Nanobody design against a putative phage tail assembly chaperone

The target is a putative phage tail assembly chaperone from Microbulbifer, and the sequence used may be just one domain of the protein.

Target sequence: MAAKTNHNQKNITLSASDNEFTFQVCREDYNKLINRLNPNNKTGPMHNFLVATVEAAHKDKLLELLAAQPGAEVALGSALMEEYTPDLDVLVKKS

Starting nanobody (VHH) sequence: QVQLQESGGGLVQAGGSLRLSCAASGSISSFQAMGWYRQAPGKEREFVAGIVWGVITIYADSVKGRFTISRDNAKNTVYLQMNSLKPEDTAVYYCAVARRIRRYRAVANPGAMDYWGQGTQVTVSS

The predicted pose of the binder on its target:
Amino acid sequence: MAAKTNHNQKNITLSASDNEFTFQVCREDYNKLINRLNPNNKTGPMHNFLVATVEAAHKDKLLELLAAQPGAEVALGSALMEEYTPDLDVLVKKS
Amino acid sequence: QVQLQESGGGLVQAGGSLRLSCAASGSISSFQAMGWYRQAPGKEREFVAGIVWGVITIYADSVKGRFTISRDNAKNTVYLQMNSLKPEDTAVYYCAVARRIRRYRAVANPGAMDYWGQGTQVTVSS
């Protein structure tokens, strides 16, 4: 496995379909996702983000859920992004 | 317009179990959030459990490990399995749905929900 800098790593647990999934997300993981997302390609980058960050013990169950439930990649990926980033109240001043 | 009807409430002894059902008059797959909330006498309505974007489940800390939310799209029904009931779980339980939700944790806010059921009483005796 290539050496990876774990800047700003967070442990995040999500609950879905009576299962808990724990993820270790660092800034590199998040930036890779953001750099690959676009309006016409969300599922692939979200899938890769989830699989790359999930605890090894949870990976098989996660893959099973993703295969069984349409839309699960975007739902779980979006929730994971929400947990990784702080909820900032940024005001935009426009004229 | 969606109509929601809760059922399955009743009187149960502490340590017992109940299963609540919420039947919807339309397809529940069209809603991004579904949840259970409760209101005890003299208290504000509080979040119990939710399903967001058909996949994510979230629970109030007071019920984690004891309650399980689920759904059955074919029956247009949302369920709340309540185990290890305590007297402090006594309340009227409501189901609610929201057509859209931007952040999954917003389901914890009753103000984010669009349509409400009429409620079912749960009473847990000691």
């Amino acid at each position: 496995m290539a050496a990876k800098t774990n800047h700003n790593q967070k442990n995040i647990t999500l609950s879905a379909s009576d299962n808990e999934f724990t993820f270790q997300v660092c800034r590199e993981d998040y930036n890779k996702l953001i750099n690959r997302l676009n309006p016409n390609n969300k599922t692939g980058p979200m899938h890769n983000f989830l699989v790359a960050t999930v605890e090894a013990a949870h990976k098989d169950k996660l893959l099973e859920l993703l295969a069984a439930q349409p839309g699960a990649e975007v739902a779980l990926g979006s929730a994971l992004m929400e947990e990784y980033t702080p909820d900032l109240d940024v005001l935009v001043k426009k004229s | 317009q969606v109509q929601l009807q809760e059922s399955g409430g009743g009187l149960v002894q502490a340590g017992g179990s109940l299963r609540l059902s919420c039947a919807a008059s339309g397809s529940i797959s069209s809603f991004q959030a579904m949840g259970w909330y409760r209101q005890a006498p003299g208290k504000e309505r509080e979040f119990v459990a939710g399903i967001v974007w058909g996949v994510i489940t979230i629970y109030a800390d007071s019920v984690k490990g004891r309650f399980t939310i689920s759904r059955d799209n074919a029956k247009n029904t949302v369920y709340l399995q309540m185990n290890s009931l305590k007297p402090e779980d006594t309340a009227v339980y409501y189901c609610a749905v929201a057509r859209r939700i931007r952040r999954y944790r917003a389901v914890a806010n009753p103000g984010a929900m669009d349509y409400w059921g009429q409620g079912t009483q749960v009473t847990v005796s000691s």

The site combines a strand around target S15 with a helical face running from A75 to the acidic E82 and E83. Binder CDR2 lies against the strand and the nonpolar part of the helix, while CDR3 meets the acidic end. Numbering is sequential along each chain, with no antibody scheme applied.

Nothing here is measured: every structure and outcome is a computed prediction. Each mutant is built on and compared with the working design, the best one so far.

Mutant 1. Owing to Y104T and R105S, the modelled complex weakens greatly. In CDR3 of the working design, Y104 rests on target A79, E82 and E83 and hydrogen-bonds to both glutamates, while R105 forms a salt bridge with E83. The mutant has no reliable placement. Short hydroxyl side chains probably cannot replace the ring's surface and the arginine's charge.

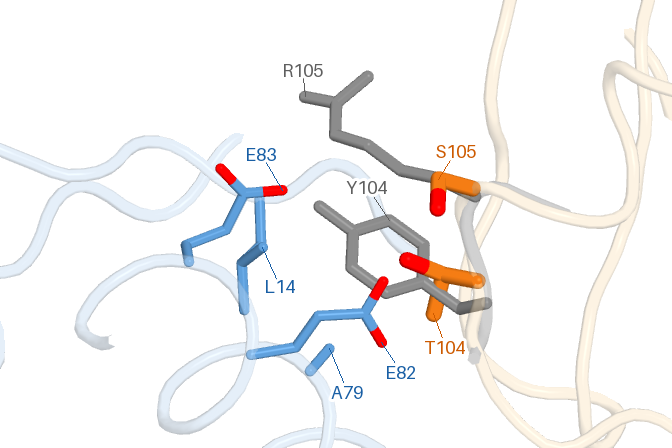
Y104T and R105S laid onto the earlier pose near target A79, E82 and E83, with old side chains gray, new ones orange and target residues blue. In every panel, a dashed line is a polar contact in that particular model; a bond that most other predictions lack is treated as absent in the text.

Mutant 2. The predicted outcome of V55H and R103H for engagement of the target is a large loss. Binder H55 hydrogen-bonds to target Q69 and keeps most of the valine's packing, trading L76 for G71. H103 still lies against E82 but lacks the arginine's salt bridge. New contacts from binder I56 to A75 and binder K64 to E20 do not compensate. Histidine is mostly uncharged, so the lost bridge may matter.

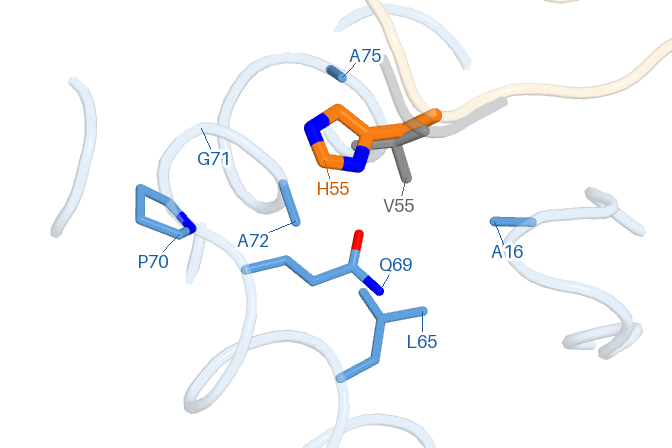
V55H beside target L65, Q69, G71, A72 and A75.

Mutant 3. Applied to this binder, I56N and T57I are predicted to be highly detrimental to binding. Binder I56 covers target L76 and A79, and T57 hydrogen-bonds to S15 through both backbone and side chain. No dependable pose emerges for the mutant. The pair puts an amide on a nonpolar patch and removes a hydroxyl from a polar one, and either mismatch could be responsible.

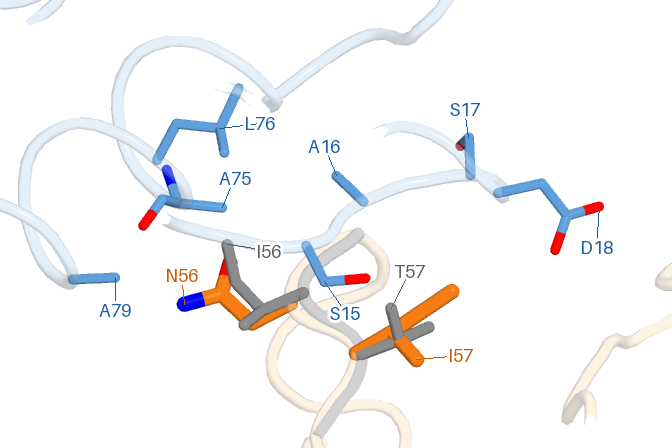
I56N and T57I laid onto the earlier pose near target S15, L76 and A79.

Mutant 4. The binder is changed by G54R and R105K, with no net effect on predicted binding. Binder K105 keeps the salt bridge to target E83, suggesting that lysine can supply the charge here. R54 loses the glycine's backbone hydrogen bond to Q69 and finds no lasting partner, and binder V55 leaves A75. The starting sequence remains the working design.

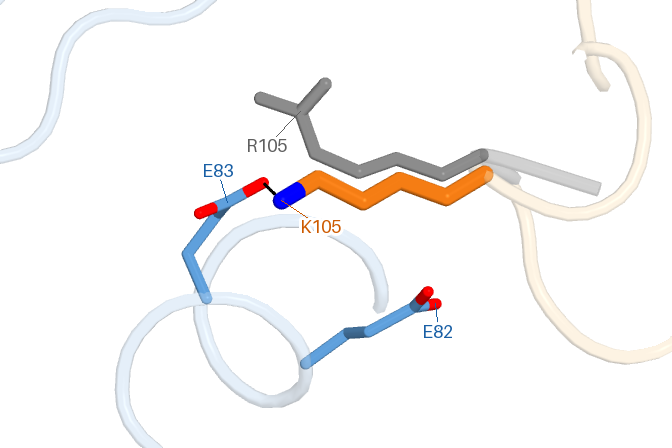
R105K beside target E82 and E83.

Mutant 5. Summary for Y59E and R105M: a major predicted setback. Binder Y59 only grazes target S15, whereas R105 pairs with E83. The mutant cannot be placed with confidence. Methionine offers length without charge, and the added glutamate may be unwelcome near an already acidic target.

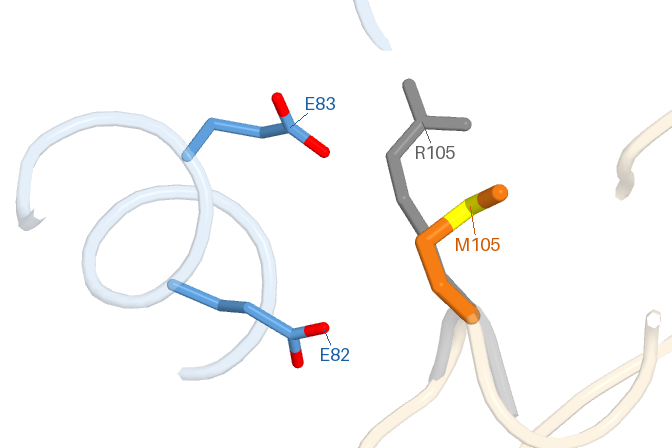
R105M laid onto the earlier pose near target E82 and E83.

Mutant 6. I56L and Y59F are expected to improve binding. Binder L56 keeps the isoleucine's contacts with target L76 and A79 and also reaches L14, while F59 skims S15 as the tyrosine did. Binder V55 moves off A72 and A75 and onto L65. Leucine branches farther from the backbone and may fit better between strand and helix, although its effect is not separated from that of Y59F. Both substitutions enter the working design.

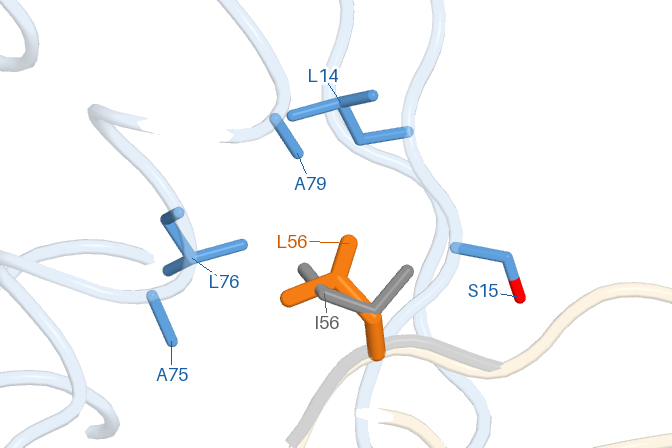
I56L among target L14, S15, A75, L76 and A79.

Mutant 7. Owing to Y104I and A108K, the computed complex weakens sharply. Binder A108 has no consistent target contact, while Y104 spans target A79, E82 and E83. The mutant's pose is uncertain. Isoleucine has neither the flat ring nor the hydroxyl, making it the likelier cause, but the lysine could also disturb CDR3.

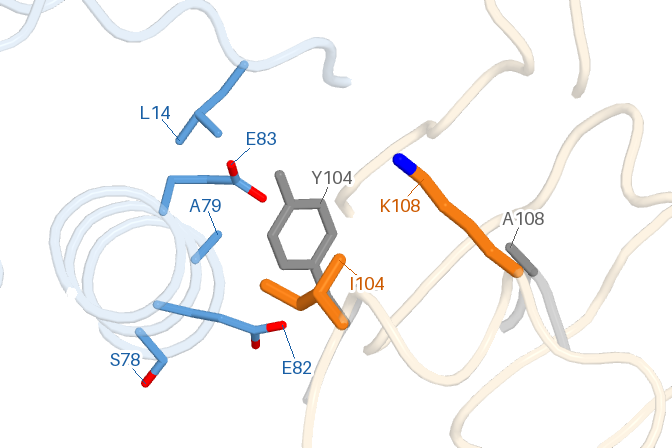
Y104I and A108K, with target L14, A79, E82 and E83.

Mutant 8. The predicted outcome of L56V and R105P is a severe loss of engagement. Binder L56 sits against target L14, L76 and A79. In the current working design, R105 lies along E83, forms a salt bridge with it and hydrogen-bonds to E82 through its backbone. No convincing pose survives. Valine shortens the nonpolar reach, while proline removes both the charge and the backbone NH, so either could undo the fit.

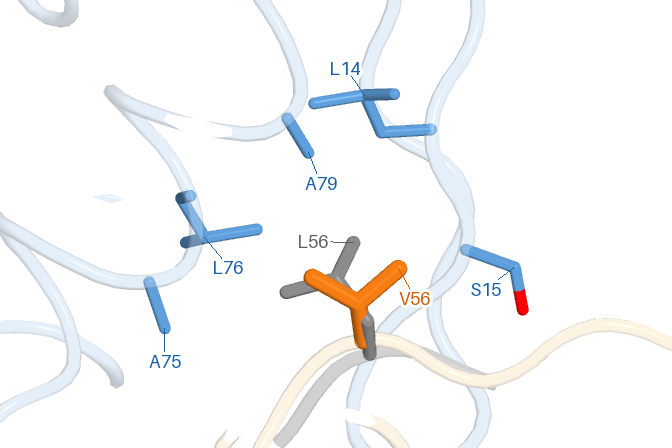
L56V near target L14, L76 and A79.

Mutant 9. T57R and F59V are predicted to be neutral for binding the target. Binder R57 keeps the backbone pairing with target S15 and gives up the threonine's other bonds to it. Instead it lies on S17, hydrogen-bonds to that residue's backbone and forms a salt bridge with D18. V59 loses the faint S15 contact, and binder R103 loses the salt bridge it makes with D87 in the working design. Gains and losses may cancel, and neither substitution is kept.

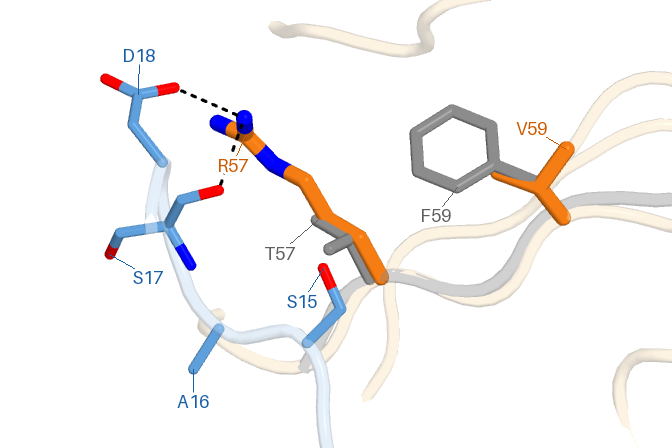
T57R and F59V beside target S15, A16, S17 and D18.

Mutant 10. The binder is changed by T57N and R103Y, and strong impairment of modelled binding follows. Binder T57 bonds to target S15, while R103 lies against E82 and D87 and pairs with the latter's charge. The mutant has no trustworthy pose. Tyrosine cannot form that salt bridge, and asparagine may not reproduce the threonine's hydrogen-bond geometry.

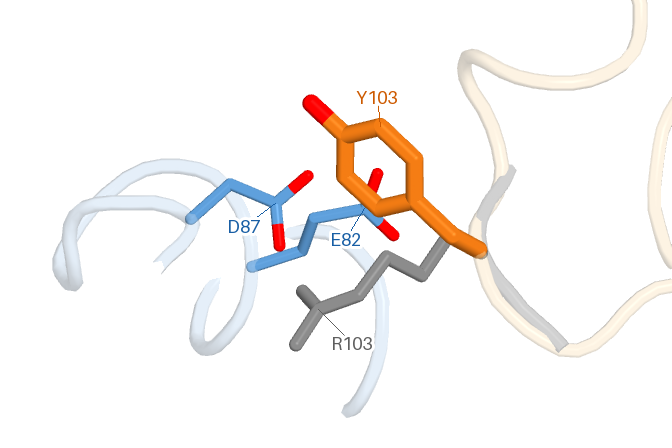
R103Y laid onto the earlier pose near target E82 and D87.

Mutant 11. Summary for V55G and Y104F: a large predicted setback. Binder V55 touches target L65, and Y104 hydrogen-bonds to E83 as well as covering the helix. The mutant finds no reliable position. Phenylalanine keeps the ring without the hydroxyl, which hints that the polar tip matters, but glycine also removes packing and may loosen CDR2.

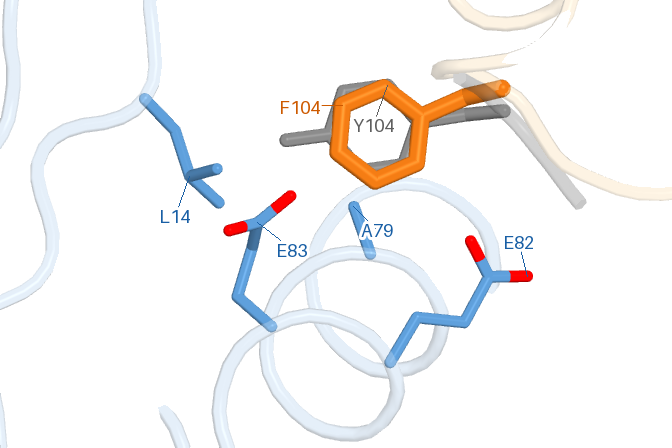
Y104F near target L14, A79, E82 and E83.

Mutant 12. L56F and R105S are expected to weaken binding greatly. The substitutions replace the binder leucine set against target L14, L76 and A79 and the arginine paired with E83, and no credible pose results. The ring may be too bulky for the leucine's space, though the missing charge could be explanation enough.

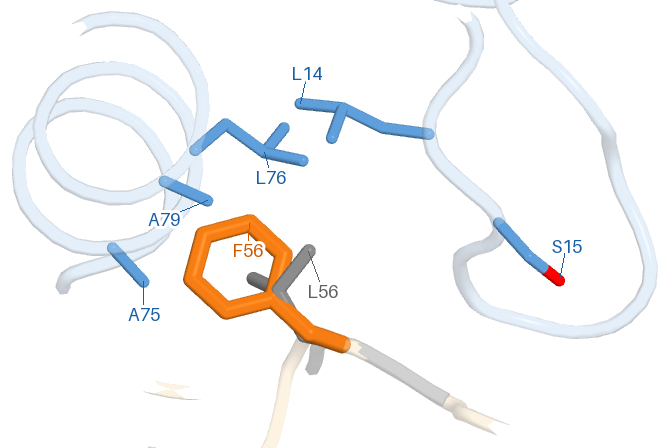
L56F laid onto the earlier pose near target L14, L76 and A79.

Mutant 13. Owing to G54W and V55I, the predicted complex becomes much weaker. Binder G54 only brushes target Q69 in the working design, and V55 rests on L65. The mutant's placement is unresolved, and these sparse contacts do not explain why. Crowding in CDR2 is possible, but the tolerance of arginine at 54 in mutant 4 argues against a simple need for glycine.

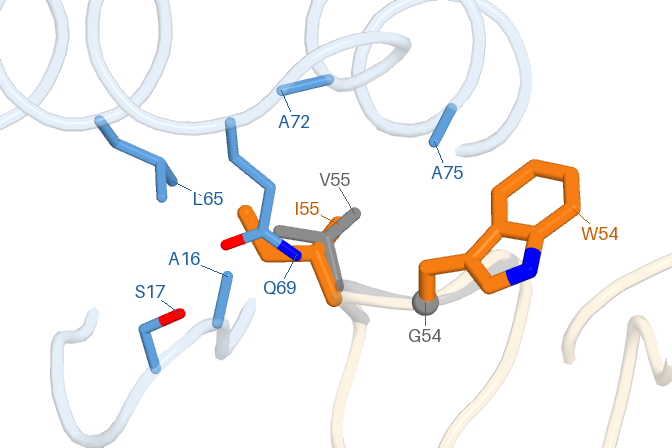
G54W and V55I laid onto the earlier pose near target L65, Q69, A72 and A75.

Mutant 14. The computed outcome of L56K and R103V is a heavy loss of engagement. Binder L56 faces nonpolar target L14, L76 and A79, while R103 faces acidic E82 and D87. The mutant yields no dependable pose. Both sites are probably mismatched, with a charge on the hydrophobic patch and a short hydrocarbon beside the carboxylates.

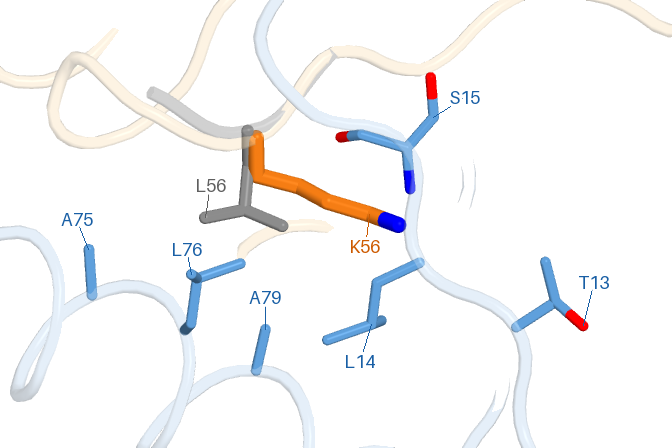
L56K laid onto the earlier pose near target L14, L76 and A79.

Mutant 15. Applied to this binder, V55M and R105S are predicted to be very detrimental to binding. Binder M55 exchanges the valine's contact with target L65 for A72 and A75 and pairs its backbone with S17, while binder L56 leaves L76. S105 hydrogen-bonds to E82 through backbone and side chain but loses the packing and salt bridge with E83. Neutral hydrogen bonds may be a poor replacement for that charge pair, although the CDR2 shift could contribute.

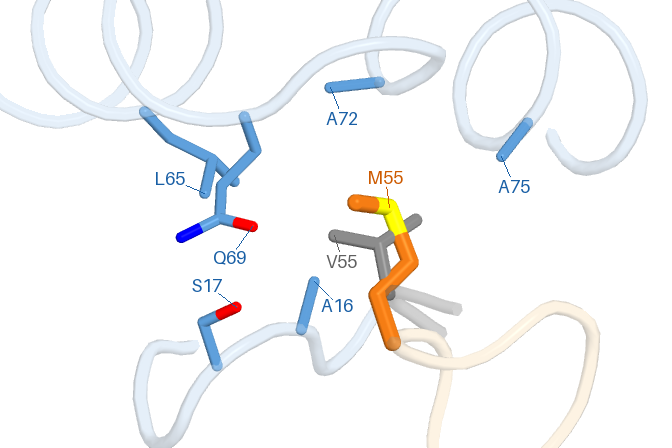
V55M near target S17, L65, A72 and A75.

Mutant 16. The binder is changed by G54T and T57Q, and predicted binding is enhanced. Binder Q57 retains the backbone pairing with target S15 and lies across S15 and S17. In place of the threonine's other bonds to S15, it hydrogen-bonds to the backbone of S17 and D18 and to the D18 side chain. T54, like the glycine, hardly contacts Q69. Binder V55 leaves L65 and L56 leaves L76. The long amide's reach into the target loop plausibly drives the gain, though it is not tested alone. Both substitutions join the working design.

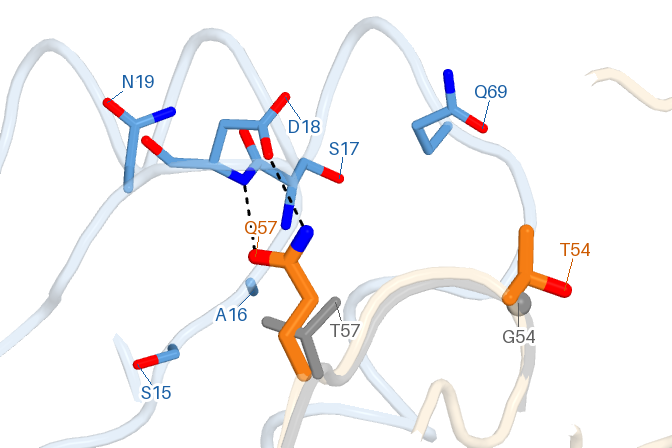
G54T and T57Q beside target S15, S17, D18 and Q69.

Mutant 17. Summary for Y104D and R105E: a severe predicted setback. Binder Y104 and R105 both engage target E82 and E83, and without them no reliable pose is found. The new carboxylates would face the target's own, so repulsion probably adds to the loss of ring packing and the salt bridge.

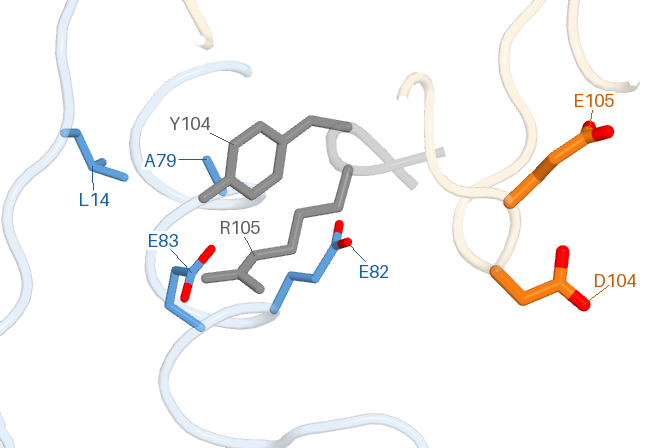
Y104D and R105E laid onto the earlier pose near target A79, E82 and E83.

The best design overall is mutant 16, which carries G54T, I56L, T57Q and Y59F. Its interface is modelled with confidence, and it is predicted to bind far better than the starting nanobody.

Final sequence: QVQLQESGGGLVQAGGSLRLSCAASGSISSFQAMGWYRQAPGKEREFVAGIVWTVLQIFADSVKGRFTISRDNAKNTVYLQMNSLKPEDTAVYYCAVARRIRRYRAVANPGAMDYWGQGTQVTVSS

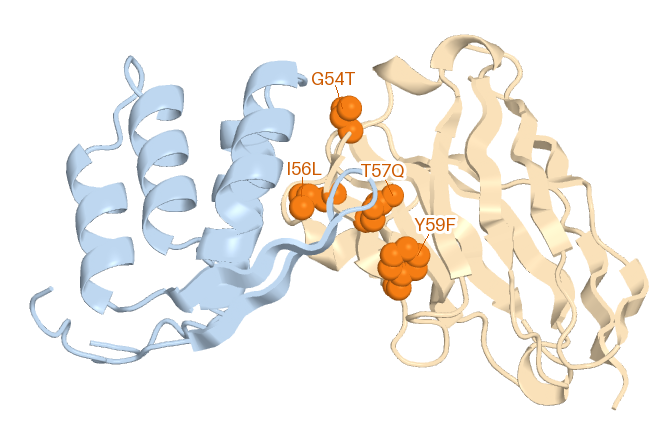
The whole final complex, with the target pale blue, the binder pale orange and side chains that differ from the start as orange spheres.

The predictions favor a binder that meets a nonpolar patch and a polar strand with CDR2, and an acidic patch with CDR3. Because substitutions come in pairs, preferences at single positions remain inferences.

In CDR2, they favor a medium aliphatic side chain at binder 56, preferably leucine, which finally covers target L14, A75 and A79. Position 57 pairs its backbone with S15 and suits a long polar side chain that reaches S17 and D18, with glutamine in the best design and arginine tolerated. W53, never varied, rests on A75 and S78. V55 touches Q69 and pairs its backbone with S17, and every mutant replacing it fares much worse. Positions 54 and 59 make little contact and accept some variety.

In CDR3, the predictions favor arginine at binder 103 for target E82 and D87, tyrosine at 104 to cover A79 and hydrogen-bond to the glutamates, and arginine or lysine at 105 for E83. They argue against removing either positive charge, replacing the tyrosine, placing acids opposite the acidic patch, or putting a polar, smaller or aromatic side chain at 56.